# Mutating a minibinder against chloramphenicol 3-O-phosphotransferase

The target is chloramphenicol 3-O-phosphotransferase from Rhizobium.

Target sequence: MAKPSKPKKPAKINVSDEGMKSHTDALLAHTFALKENTATLEALAELISGTEKGCCTVTYDGLKRDDQFPGYTKIQCIKKAKELGGTADWLPGECAQ

Starting binder: QRERERERRRDREKKLMKELKKDEKAYAEFLDAAEILMQLLKDNPSEEVEKQVDKMVSSAKKMADKGKKLL

Structure prediction before any mutation:
């Protein structure tokens, strides 16, 4: 009982608390919109890449060797290059022997 | 009673921080998807698609900047 416990005003003023709820709701909506936009971009990327498979060559700055991955679509090649830290170079057809 | 109100506020603060981290991750994933699309567009340039991607990035950045101001 060290503090007064009686709410003197009819409205409990929790402005920072109300602001916190408002920001959380806005954030959830933004996250949802981001995920919807990401799905749209991924669908467009798949459409542009198409299903054609070719030779994915991944090159590395300052290195003499390349990695080659036959049977890759364009998007698969770009994703592989990002995974390996290299640069994608995609060509239709089989990898050169 | 007072302890319950403090607990509810702490729970809301925890939720806000959790959602901020989720939003940061979603933003990073969005930027990654945009980068991949832009690389694919190099061979098939489309001013209209590139303009739409720029709009999406700009809108996403606005809200991300707002989230930083909460901290």
């Amino acid at each position: 009982m060290a503090k007064p416990s009686k709410p003197k005003k009819p409205a409990k003023i929790n402005v920072s608390d109300e602001g916190m709820k408002s920001h959380t709701d806005a954030l959830l909506a933004h996250t949802f919109a981001l995920k919807e936009n990401t799905a749209t971009l991924e669908a467009l990327a798949e459409l542009i890449s198409g299903t054609e498979k070719g030779c994915c060559t991944v090159t590395y700055d300052g290195l003499k060797r390349d990695d080659q991955f036959p049977g890759y679509t364009k998007i698969q090649c770009i994703k592989k290059a990002k995974e390996l830290g290299g640069t994608a170079d995609w060509l239709p057809g089989e990898c050169a022997q | 009673q007072r302890e319950r109100e403090r607990e509810r506020r702490r729970d809301r603060e925890k939720k806000l921080m959790k959602e901020l981290k989720k939003d940061e991750k979603a933003y990073a994933e969005f930027l990654d998807a945009a980068e991949i699309l832009m690389q694919l567009l190099k061979d098939n340039p489309s001013e209209e698609v590139e303009k739409q991607v720029d709009k999406m990035v700009s809108s996403a950045k606005k809200m991300a900047d707002k989230g930083k101001k909460l901290l």

All structures and binding effects here are computed predictions, not experimental findings.

## Trial 1: R12L/I36T

Q: Binder Arg12 forms a salt bridge with target Asp17, and binder Ile36 rests against target Ile75, Ile78, Lys79 and Lys82. Which binds more tightly, R12L/I36T or the starting design, our reference?

A: Neither; they are predicted to be equivalent, so the reference stays. Leucine packs against target Asp17, Met20 and Lys21, while threonine keeps Ile75 and hydrogen-bonds to Lys82. The new contacts may offset those lost.

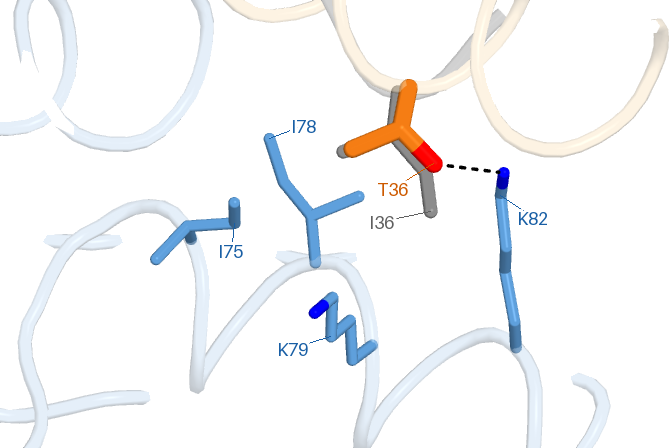
I36T beside target Ile75, Ile78, Lys79 and Lys82, with the old side chain gray, the new one orange and target residues blue. In every panel, a dashed line is a polar contact in that particular model; the description keeps to bonds found in a majority of the models.

## Trial 2: E13M/D23E/N44Q

Q: Binder Glu13 touches target Met20, binder Asp23 hydrogen-bonds to target His30 and Thr31, and the binder's loop residue Asn44 makes little contact. Does E13M/D23E/N44Q gain or lose affinity?

A: Neither; predicted affinity is conserved, and the reference stands. Methionine and glutamine preserve the old contacts. The longer glutamate reaches target Leu34 but gives up Thr31, plausibly an even trade.

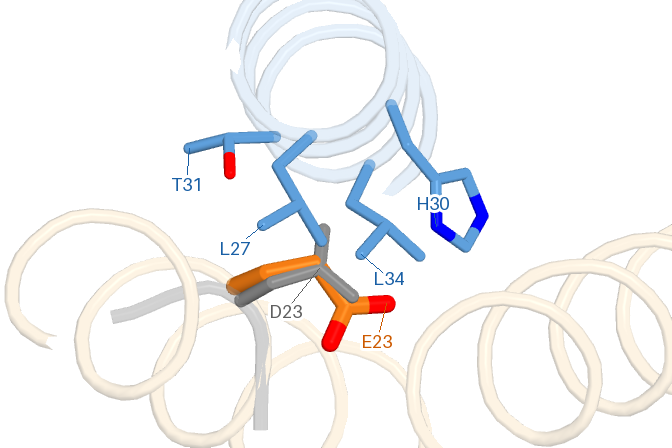
D23E near target Leu27, His30, Thr31 and Leu34.

## Trial 3: R12L/E35D

Q: Binder Arg12 and Glu35 form salt bridges with target Asp17 and Lys82, respectively. Does R12L/E35D compromise recognition?

A: No, modelled recognition is unaffected, and the reference is unchanged. Aspartate still pairs with target Lys82, and leucine's packing against Asp17 and Met20 may compensate for the missing bridge.

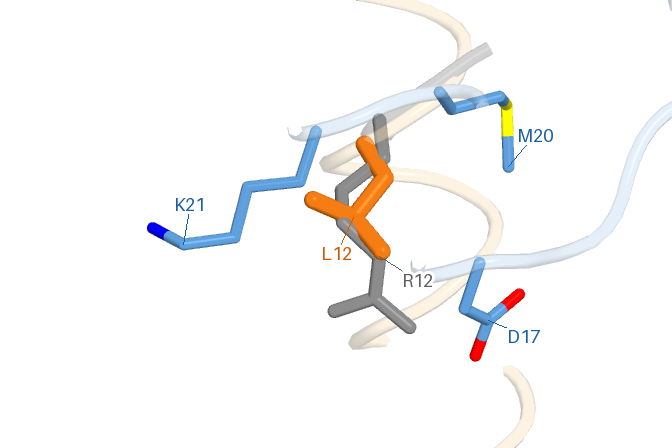
R12L beside target Asp17, Met20 and Lys21.

## Trial 4: R12L/L16V/D23E

Q: On the binder's first helix, Leu16 touches target Met20 and Thr24, between the salt bridge of binder Arg12 and the hydrogen bonds of binder Asp23. Does R12L/L16V/D23E make a better binder?

A: Yes, in the prediction it does, and this becomes the reference. Leucine adds target Lys21, valine adds His23 and glutamate adds Leu34. Binder Met63 also gains target Ala33 and Leu34. Both helices may fit better, though no mutation is tested alone.

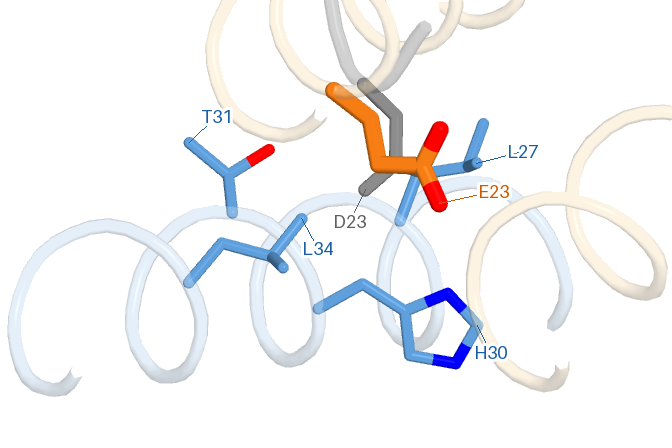
D23E with target Leu27, His30, Thr31 and Leu34.

## Trial 5: F30D/L70A

Q: Binder Phe30 lies against target Leu34, Asn37 and Leu41, and binder Leu70 touches target His23. True or false: F30D/L70A would outperform the reference?

A: False, a tie is predicted, and neither mutation is kept. Alanine has no lasting contact, while aspartate keeps target Leu34 and hydrogen-bonds to Thr38. Those bonds may substitute for the ring's packing.

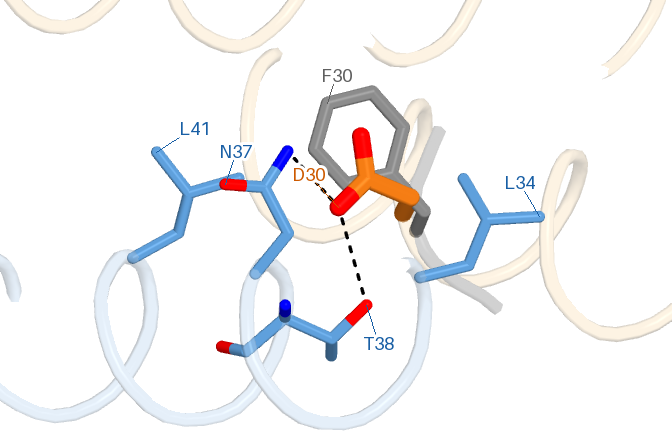
F30D among target Leu34, Asn37, Thr38 and Leu41.

## Trial 6: L20M/Q39N/M63A

Q: Binder Leu20 and Gln39 touch target Leu27 and Ile78, respectively. Met63, on the binder's second helix, covers target His30, Ala33 and Leu34. Does binding survive L20M/Q39N/M63A intact?

A: No, it is predicted to weaken. Positions 20 and 39 keep their partners, but the small alanine retains only target His30. That loss may contribute, despite new contacts with target Ile13 elsewhere.

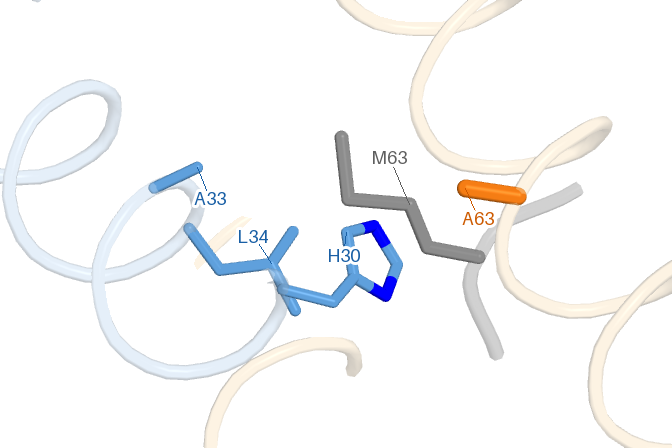
M63A facing target His30, Ala33 and Leu34.

## Trial 7: A26Y/I36L/M63F

Q: Binder Ala26 meets target Thr31 and Leu34, binder Ile36 meets target Ile78 and Lys79, and binder Met63 spans target His30, Ala33 and Leu34. Which binds more tightly, A26Y/I36L/M63F or the reference?

A: The reference is predicted to. Tyrosine adds target Lys35, leucine trades Lys79 for Ala45 and Ile75, and phenylalanine keeps only His30. All three can pack, so shape may be the difficulty.

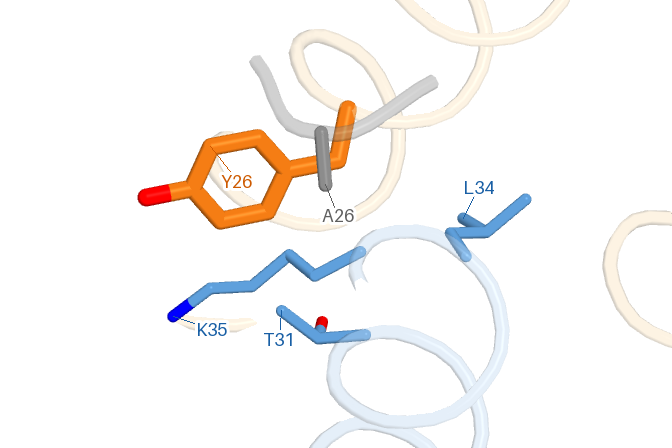
A26Y beside target Thr31, Leu34 and Lys35.

## Trial 8: E23R/F30I/V49E

Q: Binder Glu23 touches target Leu27, His30 and Leu34, binder Phe30 covers target Leu34, Asn37 and Leu41, and binder Val49 has no stable partner. Does E23R/F30I/V49E gain or lose affinity?

A: It loses predicted affinity. Arginine hydrogen-bonds to target His30, but binder positions 27 and 30 both lose target Leu34. The new glutamate meets target Leu44, a potentially costly setting for a charge.

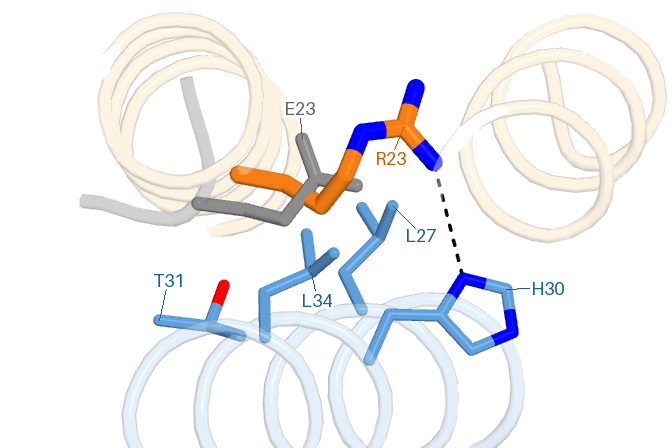
E23R near target Leu27, His30, Thr31 and Leu34.

## Trial 9: F30N/L40K/K66P

Q: Binder Leu40 nestles among target Ala45, Ser49, Lys74, Ile75 and Ile78. Binder Phe30 covers target Leu34 and Leu41, and binder Lys66 grazes target His23 and His30. Does F30N/L40K/K66P compromise recognition?

A: Yes, predicted recognition is severely compromised. Lysine only skims the largely nonpolar pocket, and asparagine replaces packing with hydrogen bonds to target Asn37 and Thr38. The vacated pocket could be costly, and proline may distort the binder's second helix.

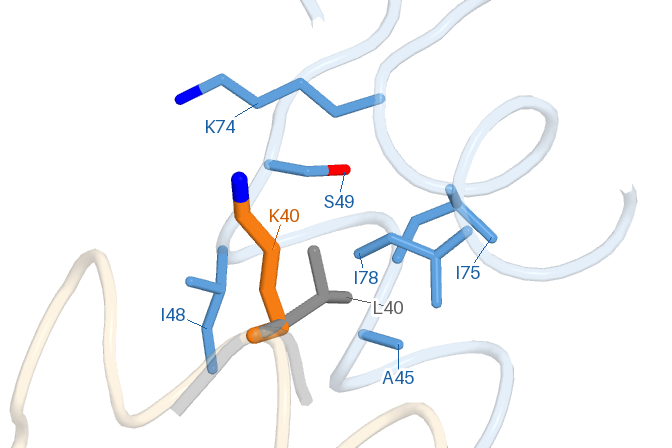
L40K with target Ala45, Ile48, Ser49, Lys74, Ile75 and Ile78.

## Trial 10: L12E/K15Q/L37H

Q: Binder Leu12 touches target Asp17, Met20 and Lys21, binder Lys15 touches target Thr24, and binder Leu37 sits against target Leu41, Leu44 and Ala45. Does L12E/K15Q/L37H make a better binder?

A: No, a far worse one is predicted. Glutamate keeps only target Met20, and glutamine hardly reaches Thr24. Histidine keeps leucine's neighbors and adds backbone hydrogen bonds, but its polar ring may suit this greasy patch poorly.

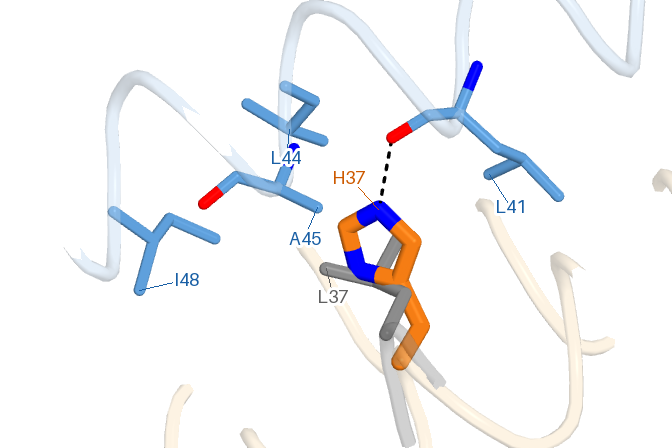
L37H against target Leu41, Leu44, Ala45 and Ile48.

## Trial 11: A26L/I36D/V53F

Q: Binder Ala26 meets target Thr31 and Leu34, binder Ile36 meets target Ile78 and Lys79, and binder Val53 brushes target Leu41. True or false: A26L/I36D/V53F would outperform the reference?

A: False, it is expected to underperform badly. Leucine adds target Lys35, phenylalanine packs against Leu41, and aspartate pairs with Lys79 and Lys82. Burying charge beside target Ile75 and Ile78, or crowding from the larger residues, may outweigh these gains.

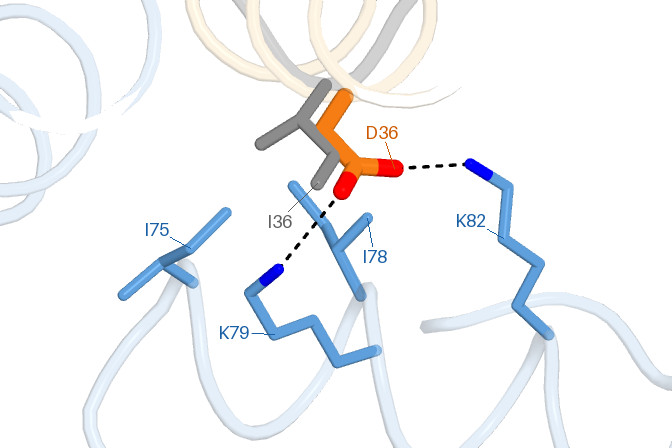
I36D among target Ile75, Ile78, Lys79 and Lys82.

## Trial 12: E35D/A60H

Q: Binder Glu35 pairs with target Lys82, while Ala60, on the binder's second helix, scarcely reaches target Leu34. Does binding survive E35D/A60H intact?

A: Yes, and predicted binding improves, making this the reference. Aspartate preserves the salt bridge. Histidine hydrogen-bonds to target His30 and Asn37 and packs against Ala33 and Leu34. Its ring plausibly suits this mixed polar and nonpolar surface, although the gain belongs to the pair of mutations.

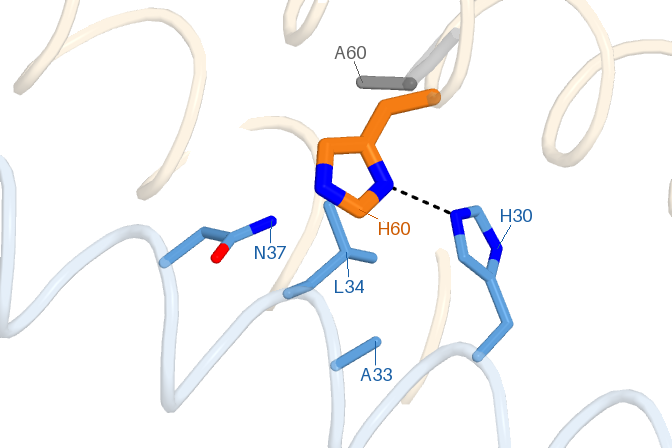
A60H facing target His30, Ala33, Leu34 and Asn37.

## Trial 13: L12F/F30L/V53T

Q: Binder Leu12 touches target Asp17, Met20 and Lys21. Binder Phe30 covers target Leu41, which binder Val53 grazes. Which binds more tightly, L12F/F30L/V53T or the reference?

A: The reference, by a wide predicted margin. Leucine and threonine both contact target Leu41, but the new phenylalanine shifts to Val15 and Met20. Binder Arg9 loses its bridge to target Asp17, and binder Arg9 and Glu13 both leave target Met20, so the ring may disturb its neighbors.

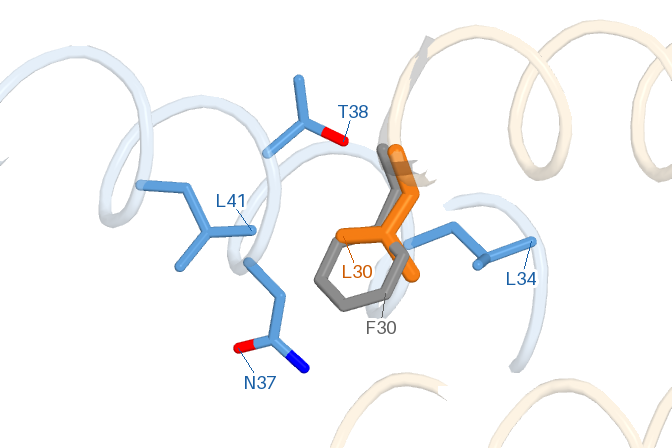
F30L beside target Leu34, Asn37, Thr38 and Leu41.

## Trial 14: L20P/Q39K

Q: Binder Leu20 contacts target Leu27, and binder Gln39 contacts target Ile78. Does L20P/Q39K gain or lose affinity?

A: It loses computed affinity. Both contacts persist, but lysine brings a positive charge close to target Lys82, and proline sits within the binder's first helix. Repulsion, helix strain or both could be responsible.

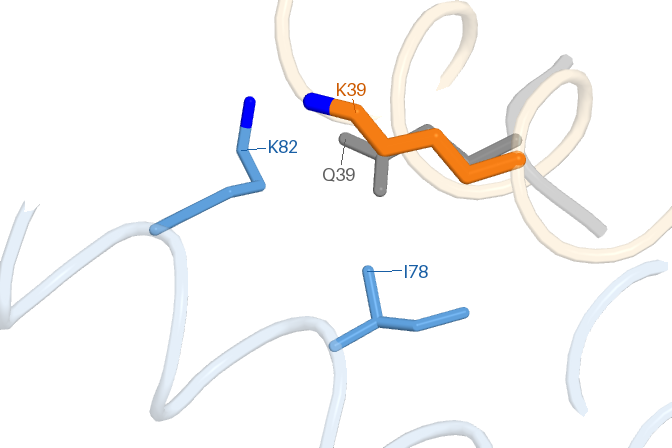
Q39K near target Ile78 and Lys82.

## Trial 15: L12R/V49I

Q: Binder Leu12 lies against target Asp17, Met20 and Lys21, and binder Val49 brushes target Leu44. Does L12R/V49I compromise recognition?

A: No, predicted recognition is unaffected, and the reference stays. Isoleucine finds no steady partner, while arginine restores the bridge to target Asp17. Charge pairing and packing again appear interchangeable at binder position 12.

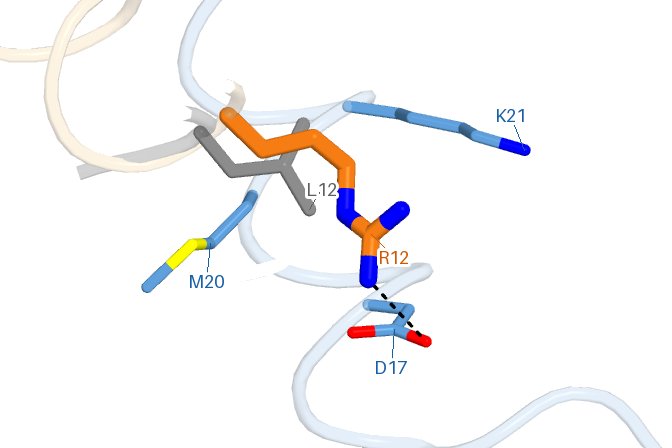
L12R with target Asp17, Met20 and Lys21.

## Trial 16: L12R/E29I/I36L

Q: Binder Leu12 packs around target Met20, binder Glu29 grazes target Thr38, and binder Ile36 contacts target Ile75, Ile78, Lys79 and Lys82. Does L12R/E29I/I36L make a better binder?

A: No, a worse one is predicted. Arginine pairs with target Asp17 as binder Arg9 loses that bridge, and position 29 stays peripheral. Leucine shifts toward target Ala45 and leaves both lysines. As in trial 7, side-chain shape at position 36 may matter.

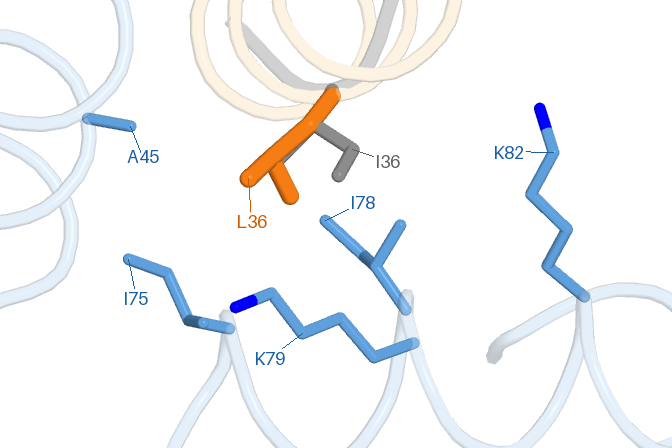
I36L among target Ala45, Ile75, Ile78, Lys79 and Lys82.

## Trial 17: E23M/A33F/Q39M

Q: Binder Glu23 hydrogen-bonds to target His30, binder Ala33 lightly meets target Thr38, Leu41 and Glu42, and binder Gln39 touches target Ile78. True or false: E23M/A33F/Q39M would outperform the reference?

A: False, it is expected to underperform. The methionines give up the hydrogen bond and most contact with target Ile78. Phenylalanine reaches target Thr38, Glu42 and Lys79, but binder Ile36 loses target Ile75, perhaps through crowding.

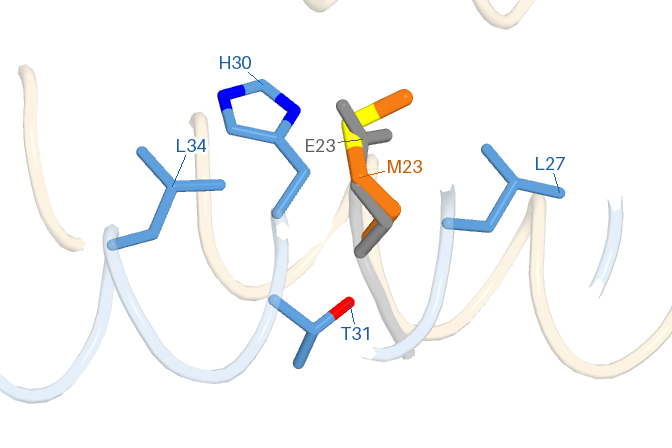
E23M beside target Leu27, His30, Thr31 and Leu34.

## The final design and what the target wants

The best design comes from trial 12, carries R12L/L16V/D23E/E35D/A60H and is predicted to bind far better than the start, with a confidently modelled interface.

Final binder: QRERERERRRDLEKKVMKELKKEEKAYAEFLDAADILMQLLKDNPSEEVEKQVDKMVSSHKKMADKGKKLL

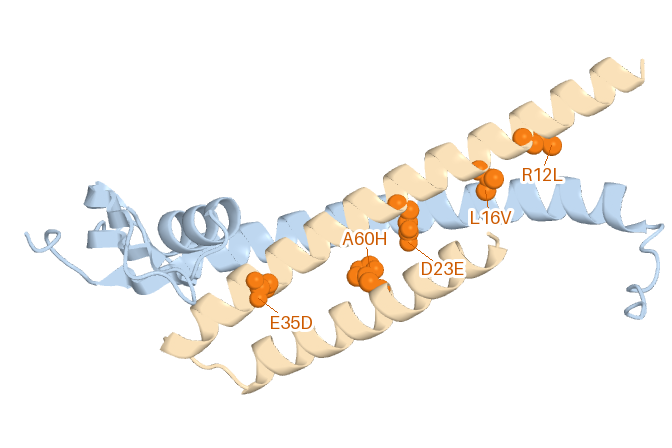
The final complex, with the target pale blue, the binder pale orange and side chains that differ from the start as orange spheres.

Because mutations came in groups, preferences at single positions are inferences. The predictions favor nonpolar binder residues Ile36, Leu37 and Leu40 against target Leu41, Leu44, Ala45, Ile75 and Ile78, with an acid at binder position 35 pairing with target Lys82.

Around target His30, they favor packing combined with hydrogen bonds, supplied by binder Glu23 and His60 with Met63 alongside. Near target Met20, they favor binder Val16 with leucine or arginine at position 12. Binder position 30 accepts phenylalanine or a hydrogen-bonding aspartate, and position 36 tolerates threonine, which branches like isoleucine.

The predictions disfavor binders with charge at position 36 or 40, leucine at 36, histidine at 37, lysine at 39, extra bulk at 26 or 33, or proline within either helix.